# Side-chain replacements in a minibinder against a Band 7 protein

The target, a bacterial Band 7 domain-containing protein: MRIRNFESAKIKVNDNQGNPIEIATIVVWSVSDTAEAVFEVDDYESYVTIQSESALRIMASSFPYDPSDDAEAEVALRSHPVEIGERLKHEVQERLGKAGITVQEARISHLAYAPEQEAPEQEAPKQEAPK

The starting binder, 65 residues long: MSVEEALRKLIEIYKDFIDFLYAVAEYAYYHNASLEEVKKAVKVGRKFMENALRRLRREIEESLQ

The site is a largely helical patch of the target, including Y44, Y47, I50, E53, R57 and K98, with loop residues such as F39 alongside. The binder meets it with helices 1 and 2. All structures and outcomes here are computed, not measured. Each mutant is made from and compared with the baseline, the best design so far.

## Mutant 1

Q: What does F48→W do in the binder's helix 2?

A: It is predicted to bind far worse. Binder F48 nestles among target F39, D43, Y44, Y47 and A99, a largely aromatic pocket. Tryptophan keeps these neighbors except D43, so the likely problem is that its larger ring fits poorly.

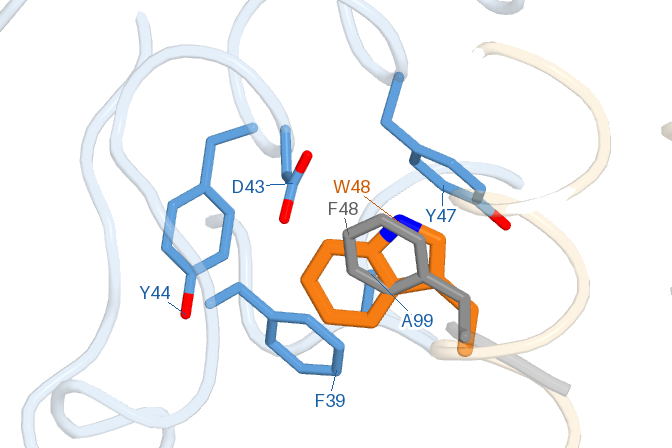
F48→W beside target F39, D43, Y44, Y47 and A99, with the old side chain gray, the new one orange and target residues blue. Throughout, dashed lines are the polar contacts of just the one model drawn; the description keeps to bonds found in a majority of the models.

## Mutant 2

Q: How does Y27→W + F48→T fare, with a replacement in each helix?

A: It underperforms badly in silico. Binder Y27 lies across target T49, I50 and E53, whereas tryptophan meets only I50. The small threonine touches target K98 and A99 but none of the pocket's rings. The binder shifts, and its H31 stops packing on target E53. Either replacement could be responsible.

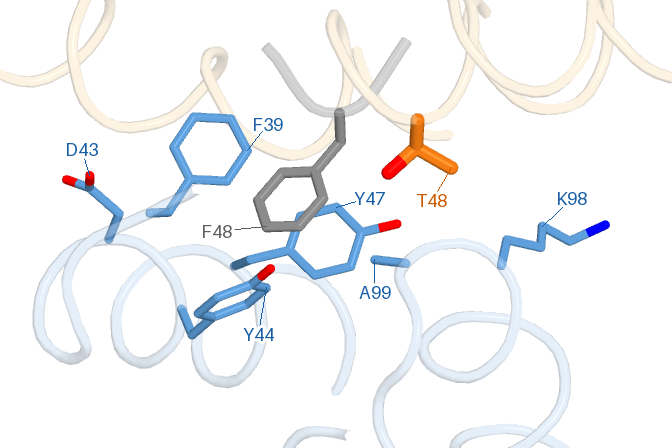
F48→T with target F39, Y44, Y47, K98 and A99.

## Mutant 3

Q: Does shortening an acid in helix 1, E26→D, matter?

A: Predicted binding is about the same. Binder E26 rests against target R57, while aspartate finds no lasting partner, and binder H31 picks up target P125. The contact with R57 seems dispensable at this position. The baseline keeps E26.

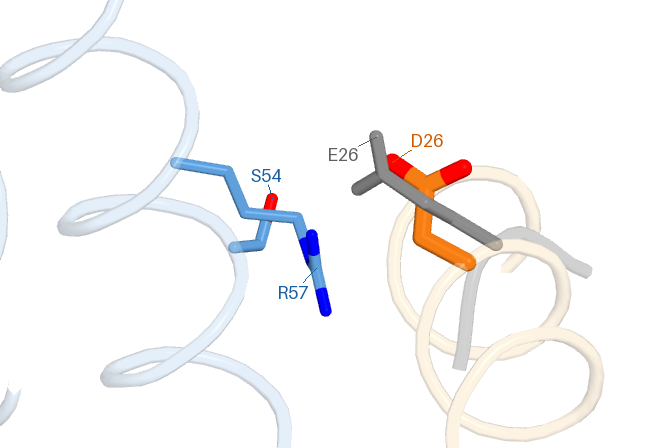
E26→D near target S54 and R57.

## Mutant 4

Q: What follows from V24→I + N51→R, in helices 1 and 2?

A: The mutant is predicted to bind better and becomes the baseline. Isoleucine touches target I50 just as valine did. Where asparagine met only target F39, the long, positive arginine also forms a salt bridge with target E36 and hydrogen bonds to Y44 and the backbone of A99. That suggests arginine drives the gain, though this pair alone cannot show it.

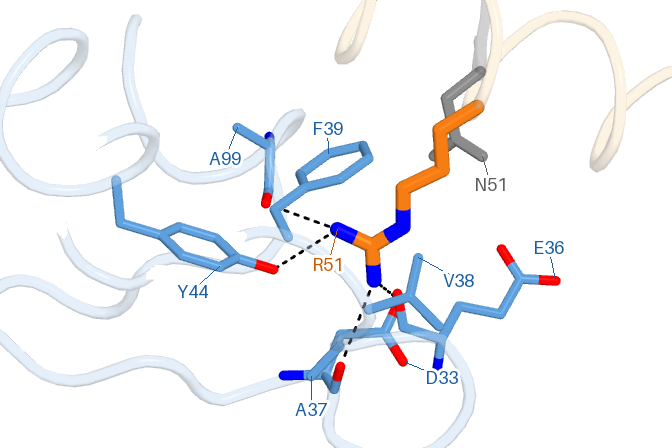
N51→R with target E36, F39, Y44 and A99.

## Mutant 5

Q: What about Y27→Q + F48→Y, one in each helix?

A: Predicted binding is much worse. Glutamine keeps target I50 but gives up T49 and E53. Tyrosine retains the pocket contacts of binder F48 while adding a polar hydroxyl. Nearby, binder K47 stops packing on target D43, binder R51 loses its bond to target Y44, and binder R55 loses a salt bridge with target D33.

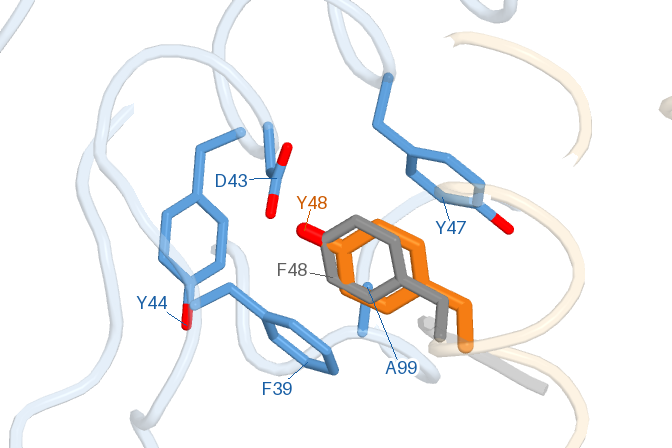
F48→Y among target F39, D43, Y44, Y47 and A99.

## Mutant 6

Q: How does E12→W + H31→L affect helix 1?

A: It underperforms by a wide margin in silico. In the baseline, binder E12 forms a salt bridge with target K98, and binder H31 packs against and hydrogen bonds to target E53. Neither hydrophobic replacement can pair with a charge this way. The mutant has no reliable modelled placement, so its contacts are unknown.

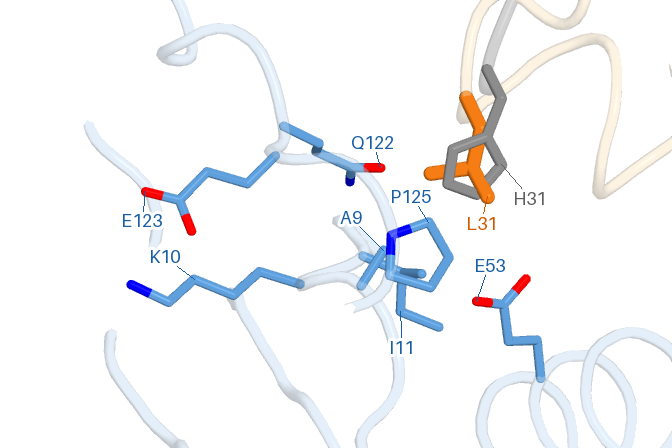
H31→L with target E53, E123 and P125.

## Mutant 7

Q: What happens with F48→M in helix 2?

A: It is predicted to bind worse. Methionine still meets target Y44, Y47 and A99, but not F39. Binder R51 no longer packs on target E36, and the salt bridge from binder R55 to target D33 goes. A flexible chain may fill the pocket less firmly than a ring.

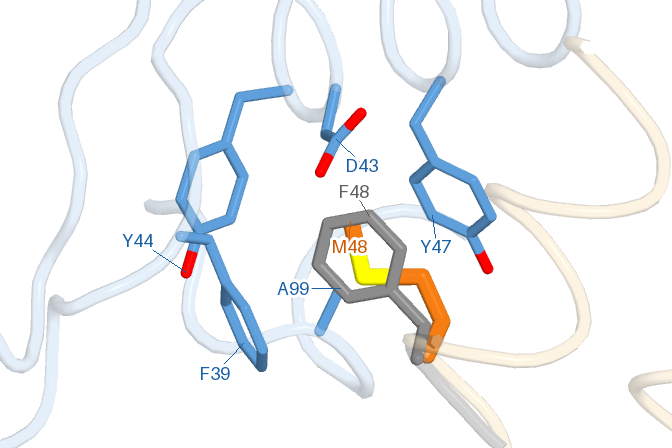
F48→M beside target F39, Y44, Y47 and A99.

## Mutant 8

Q: What is the effect of F20→N, midway along helix 1?

A: It underperforms in silico. Binder F20 covers target Y47, I50 and Q51. Asparagine offers only a hydrogen bond to Q51, and binder K47 stops packing on target D43. The new bond apparently cannot repay the lost hydrophobic cover.

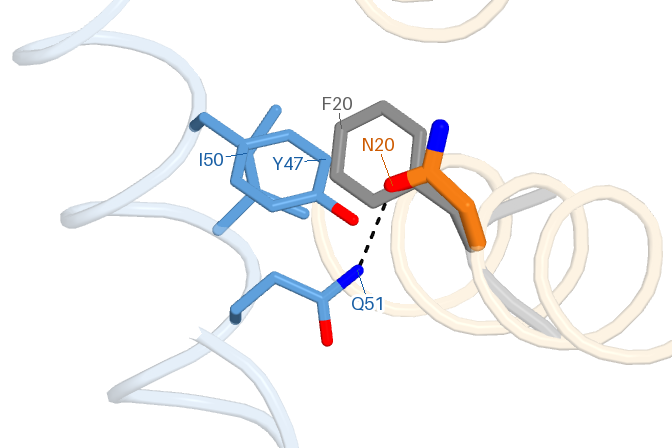
F20→N facing target Y47, I50 and Q51.

## Mutant 9

Q: How do the helix 1 neighbors A23→V + I24→M fare?

A: Together they are predicted to bind worse. Alanine only grazes target I50, Q51 and S54, and valine presses more fully on I50 and S54. Methionine, however, largely loses isoleucine's contact with I50. Crowding at binder position 23 or a poorer shape at 24 could explain the result.

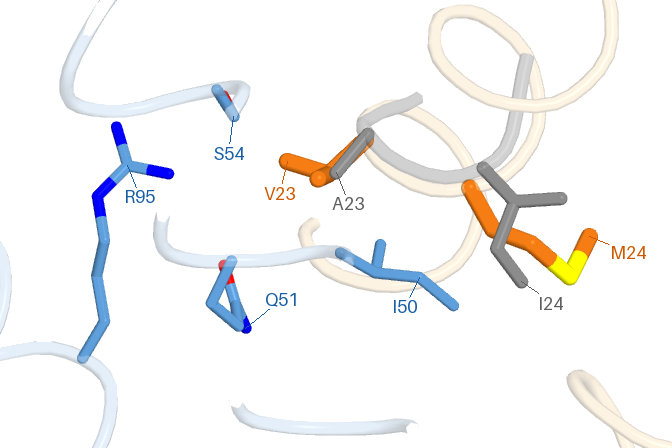
A23→V + I24→M near target I50, Q51 and S54.

## Mutant 10

Q: What does N32→E + R51→H do, in the binder's loop and helix 2?

A: Predicted binding is worse. Neither residue at binder position 32 holds a target contact. Histidine touches target V38 and F39 but lacks arginine's links to E36, Y44 and A99, and binder R55 parts from target D33. The shorter, mostly neutral histidine is the likelier cause.

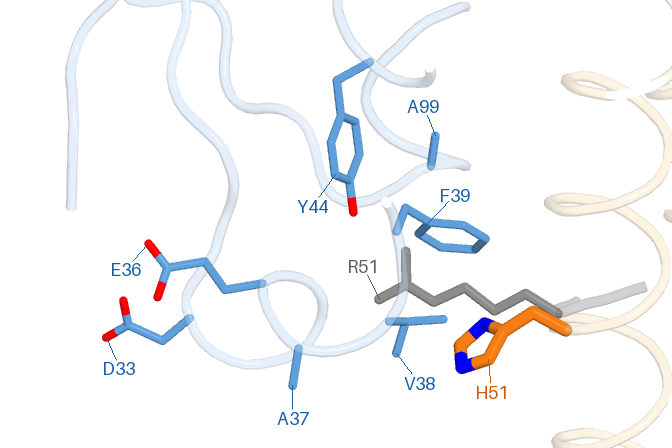
R51→H with target E36, V38, F39, Y44 and A99.

## Mutant 11

Q: And F20→I + R51→M, in helices 1 and 2?

A: This mutant underperforms heavily in silico. Isoleucine keeps target Y47 but misses I50 and Q51. Methionine lies against target F39 and A99 without arginine's salt bridge or hydrogen bonds. Binder R55 trades target D33 for the backbone of K98, and binder K47 stops packing on target D43. Both replacements may contribute.

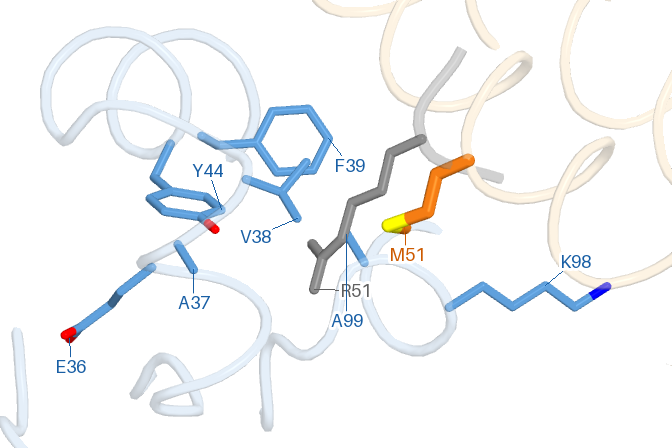
R51→M with target E36, F39, Y44 and A99.

## Mutant 12

Q: What comes of F48→L in helix 2?

A: It performs about equally in silico, and F48 stays. Leucine keeps target F39, Y47 and A99, though it loses Y44, and binder K47 no longer packs on target D43. A compact, nonpolar side chain appears to suffice here, even without a ring.

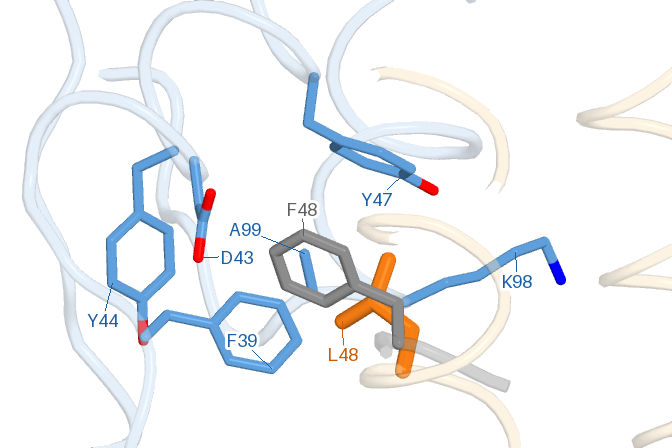
F48→L among target F39, Y44, Y47 and A99.

## Mutant 13

Q: What does N32→G + F48→M give, in the loop and helix 2?

A: It is predicted to bind far worse, and no dependable bound arrangement emerges. Methionine alone cost less in mutant 7, so glycine seems to add harm. Since binder N32 has no stable target partner, a loosened loop is one possible reason.

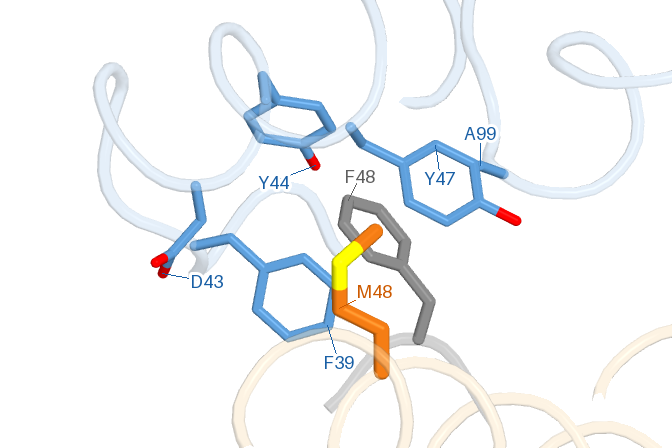
F48→M laid onto the baseline's pose, with target F39, Y44, Y47 and A99.

## Mutant 14

Q: What if helix 1 regains its original valine, I24→V?

A: Predicted binding is essentially level. Both branched side chains touch target I50. This separates the pair in mutant 4 and points to N51→R as the source of that gain. The baseline retains I24.

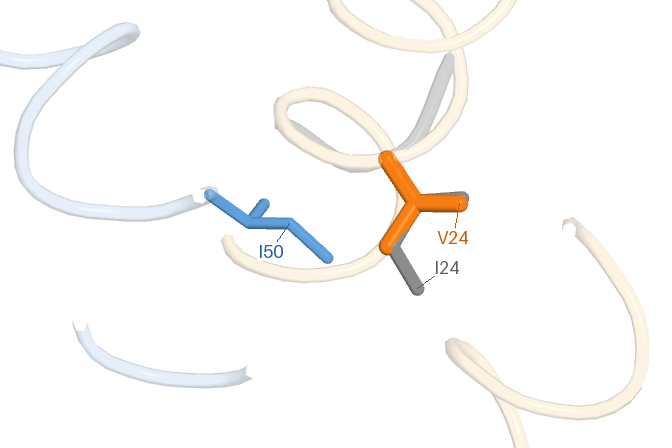
I24→V against target I50.

## Mutant 15

Q: How does E26→Y in helix 1 compare?

A: It roughly matches the baseline in silico and is not kept. Binder E26 now only skims target S54 and R57. Tyrosine packs on target R57, P125, K126 and Q127 and hydrogen bonds to the backbone of Q127. The last three lie in the target's probably flexible tail, which may be why they bring no clear benefit.

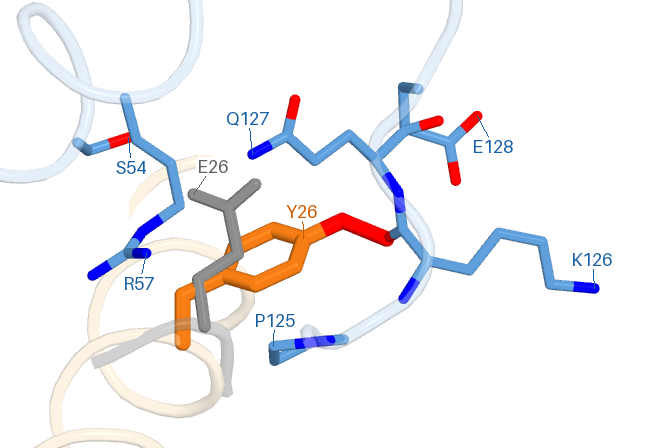
E26→Y with target R57, P125, K126 and Q127.

## Mutant 16

Q: What results from removing two helix 1 charges, E12→G + E26→Q?

A: Predicted binding is about unchanged, so the baseline stands. Glycine gives up the salt bridge to target K98, while glutamine gains a hydrogen bond to target S54. Unless these effects cancel, binder E12 matters little. That casts suspicion on H31→L in mutant 6, although tryptophan at position 12 could do harm of its own.

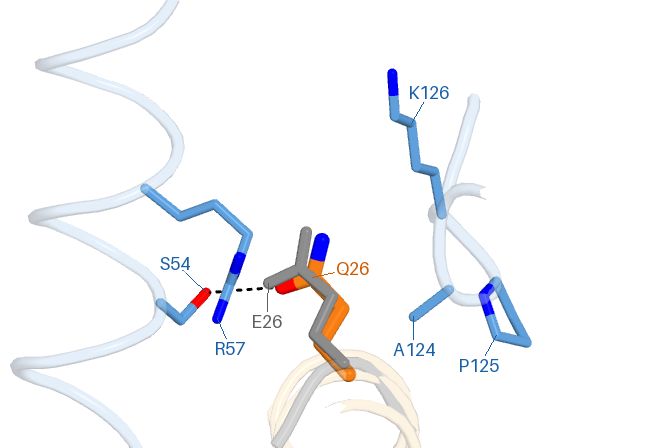
E26→Q near target S54 and R57.

## Mutant 17

Q: What does F48→Y do by itself in helix 2?

A: It is predicted to bind much worse. Tyrosine keeps target Y47 and A99 but loses F39 and Y44. Binder R51 also loses F39 and its bond to Y44, and binder K47 stops packing on target D43. The pocket seems to have no room for the hydroxyl. This replacement could account for mutant 5, leaving Y27→Q unjudged.

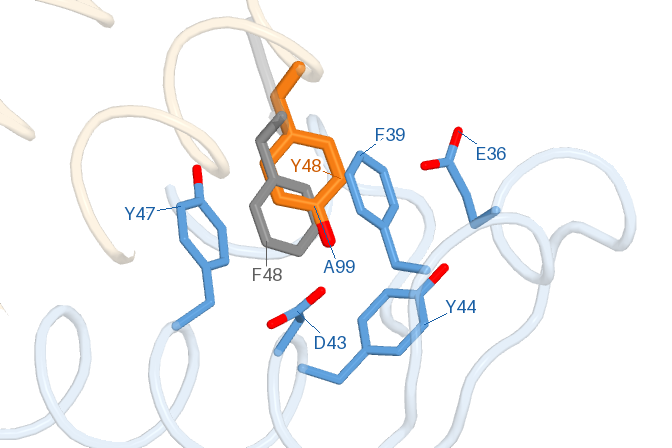
F48→Y with target F39, D43, Y44, Y47 and A99.

## Mutant 18

Q: What is the effect of A41→Y in helix 2?

A: It outperforms in silico and becomes the baseline. Alanine scarcely reaches target I50, whereas tyrosine packs on both S46 and I50. Binder V44 gains target S46 and binder F48 regains target D43, although binder I24 loses I50. The ring probably fills space that alanine left open along the target helix.

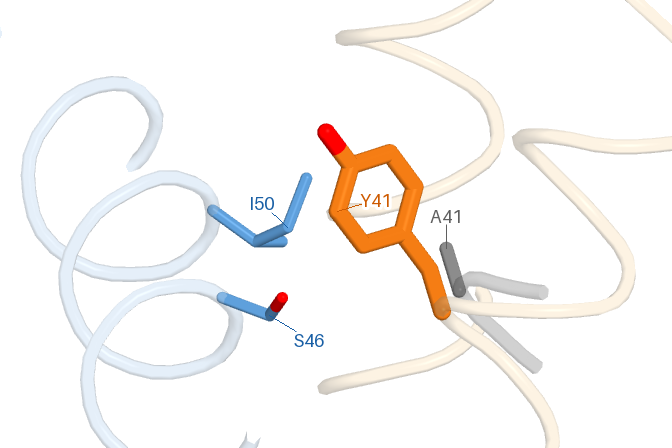
A41→Y beside target S46 and I50.

## Mutant 19

Q: How does F20→M + Y27→M fare in helix 1?

A: It underperforms severely in silico. Methionine at binder position 20 keeps only target I50, and at 27 it merely brushes target I50, E53 and R57. The binder slides, bringing its D19 to target S54 and I58 and its K15 near the like-charged target R95. Binder D16 and Y30 lose their packing on target K98 and R57 respectively, and binder H31 loses its bond to target E53. The rings may together hold helix 1 in register.

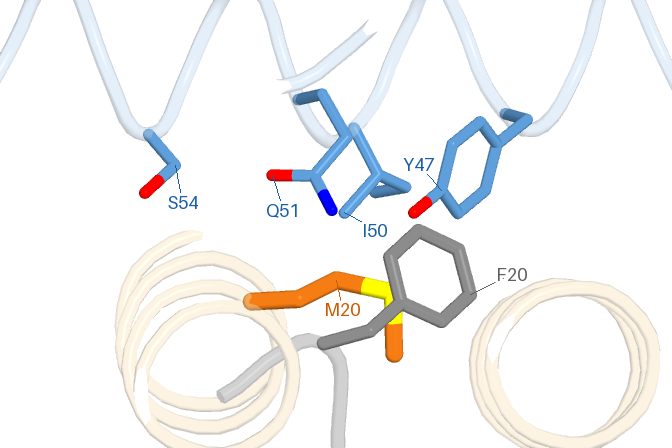
F20→M with target Y47, I50, Q51 and S54.

## The final design and what the target wants

Mutant 18 is the best overall. It carries V24→I + A41→Y + N51→R and is predicted to bind far better than the start, with a confidently modelled interface.

Its sequence: MSVEEALRKLIEIYKDFIDFLYAIAEYAYYHNASLEEVKKYVKVGRKFMERALRRLRREIEESLQ

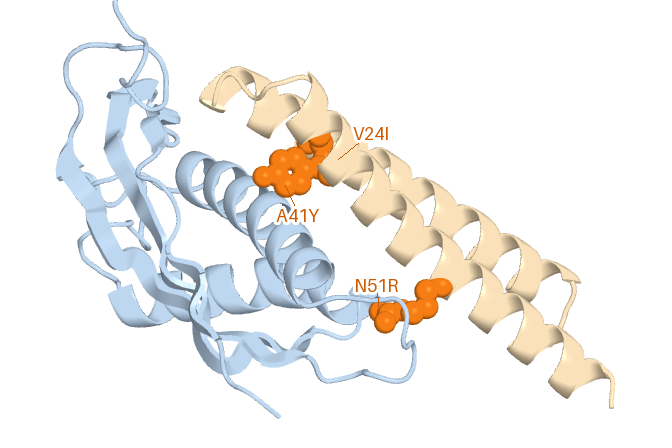
The final complex, with the target pale blue, the binder pale orange and side chains that differ from the start as orange spheres.

The predictions favor a hydrophobic core. Binder position 48 needs phenylalanine or leucine in the pocket around target F39, Y44, Y47 and A99. Phenylalanine at binder position 20 and tyrosine at 41 cover target I50 and its neighbors, and either valine or isoleucine serves at 24. Binder Y27 and H31, by target E53, look worth keeping, though neither was replaced alone.

At the rim, the predictions favor arginine at binder position 51, which reaches target F39, Y44, A99 and the acidic E36. In the final model, binder K47, R54 and R55 pair with target D43, E36 and D33 respectively, so positive side chains appear to suit this edge. Binder position 26 is tolerant, and 12 may be too.

The predictions argue against tryptophan, tyrosine or methionine at binder position 48 and a small polar residue at 20. More tentatively, since these changes came in pairs, they discourage giving up R51 or putting glycine at 32.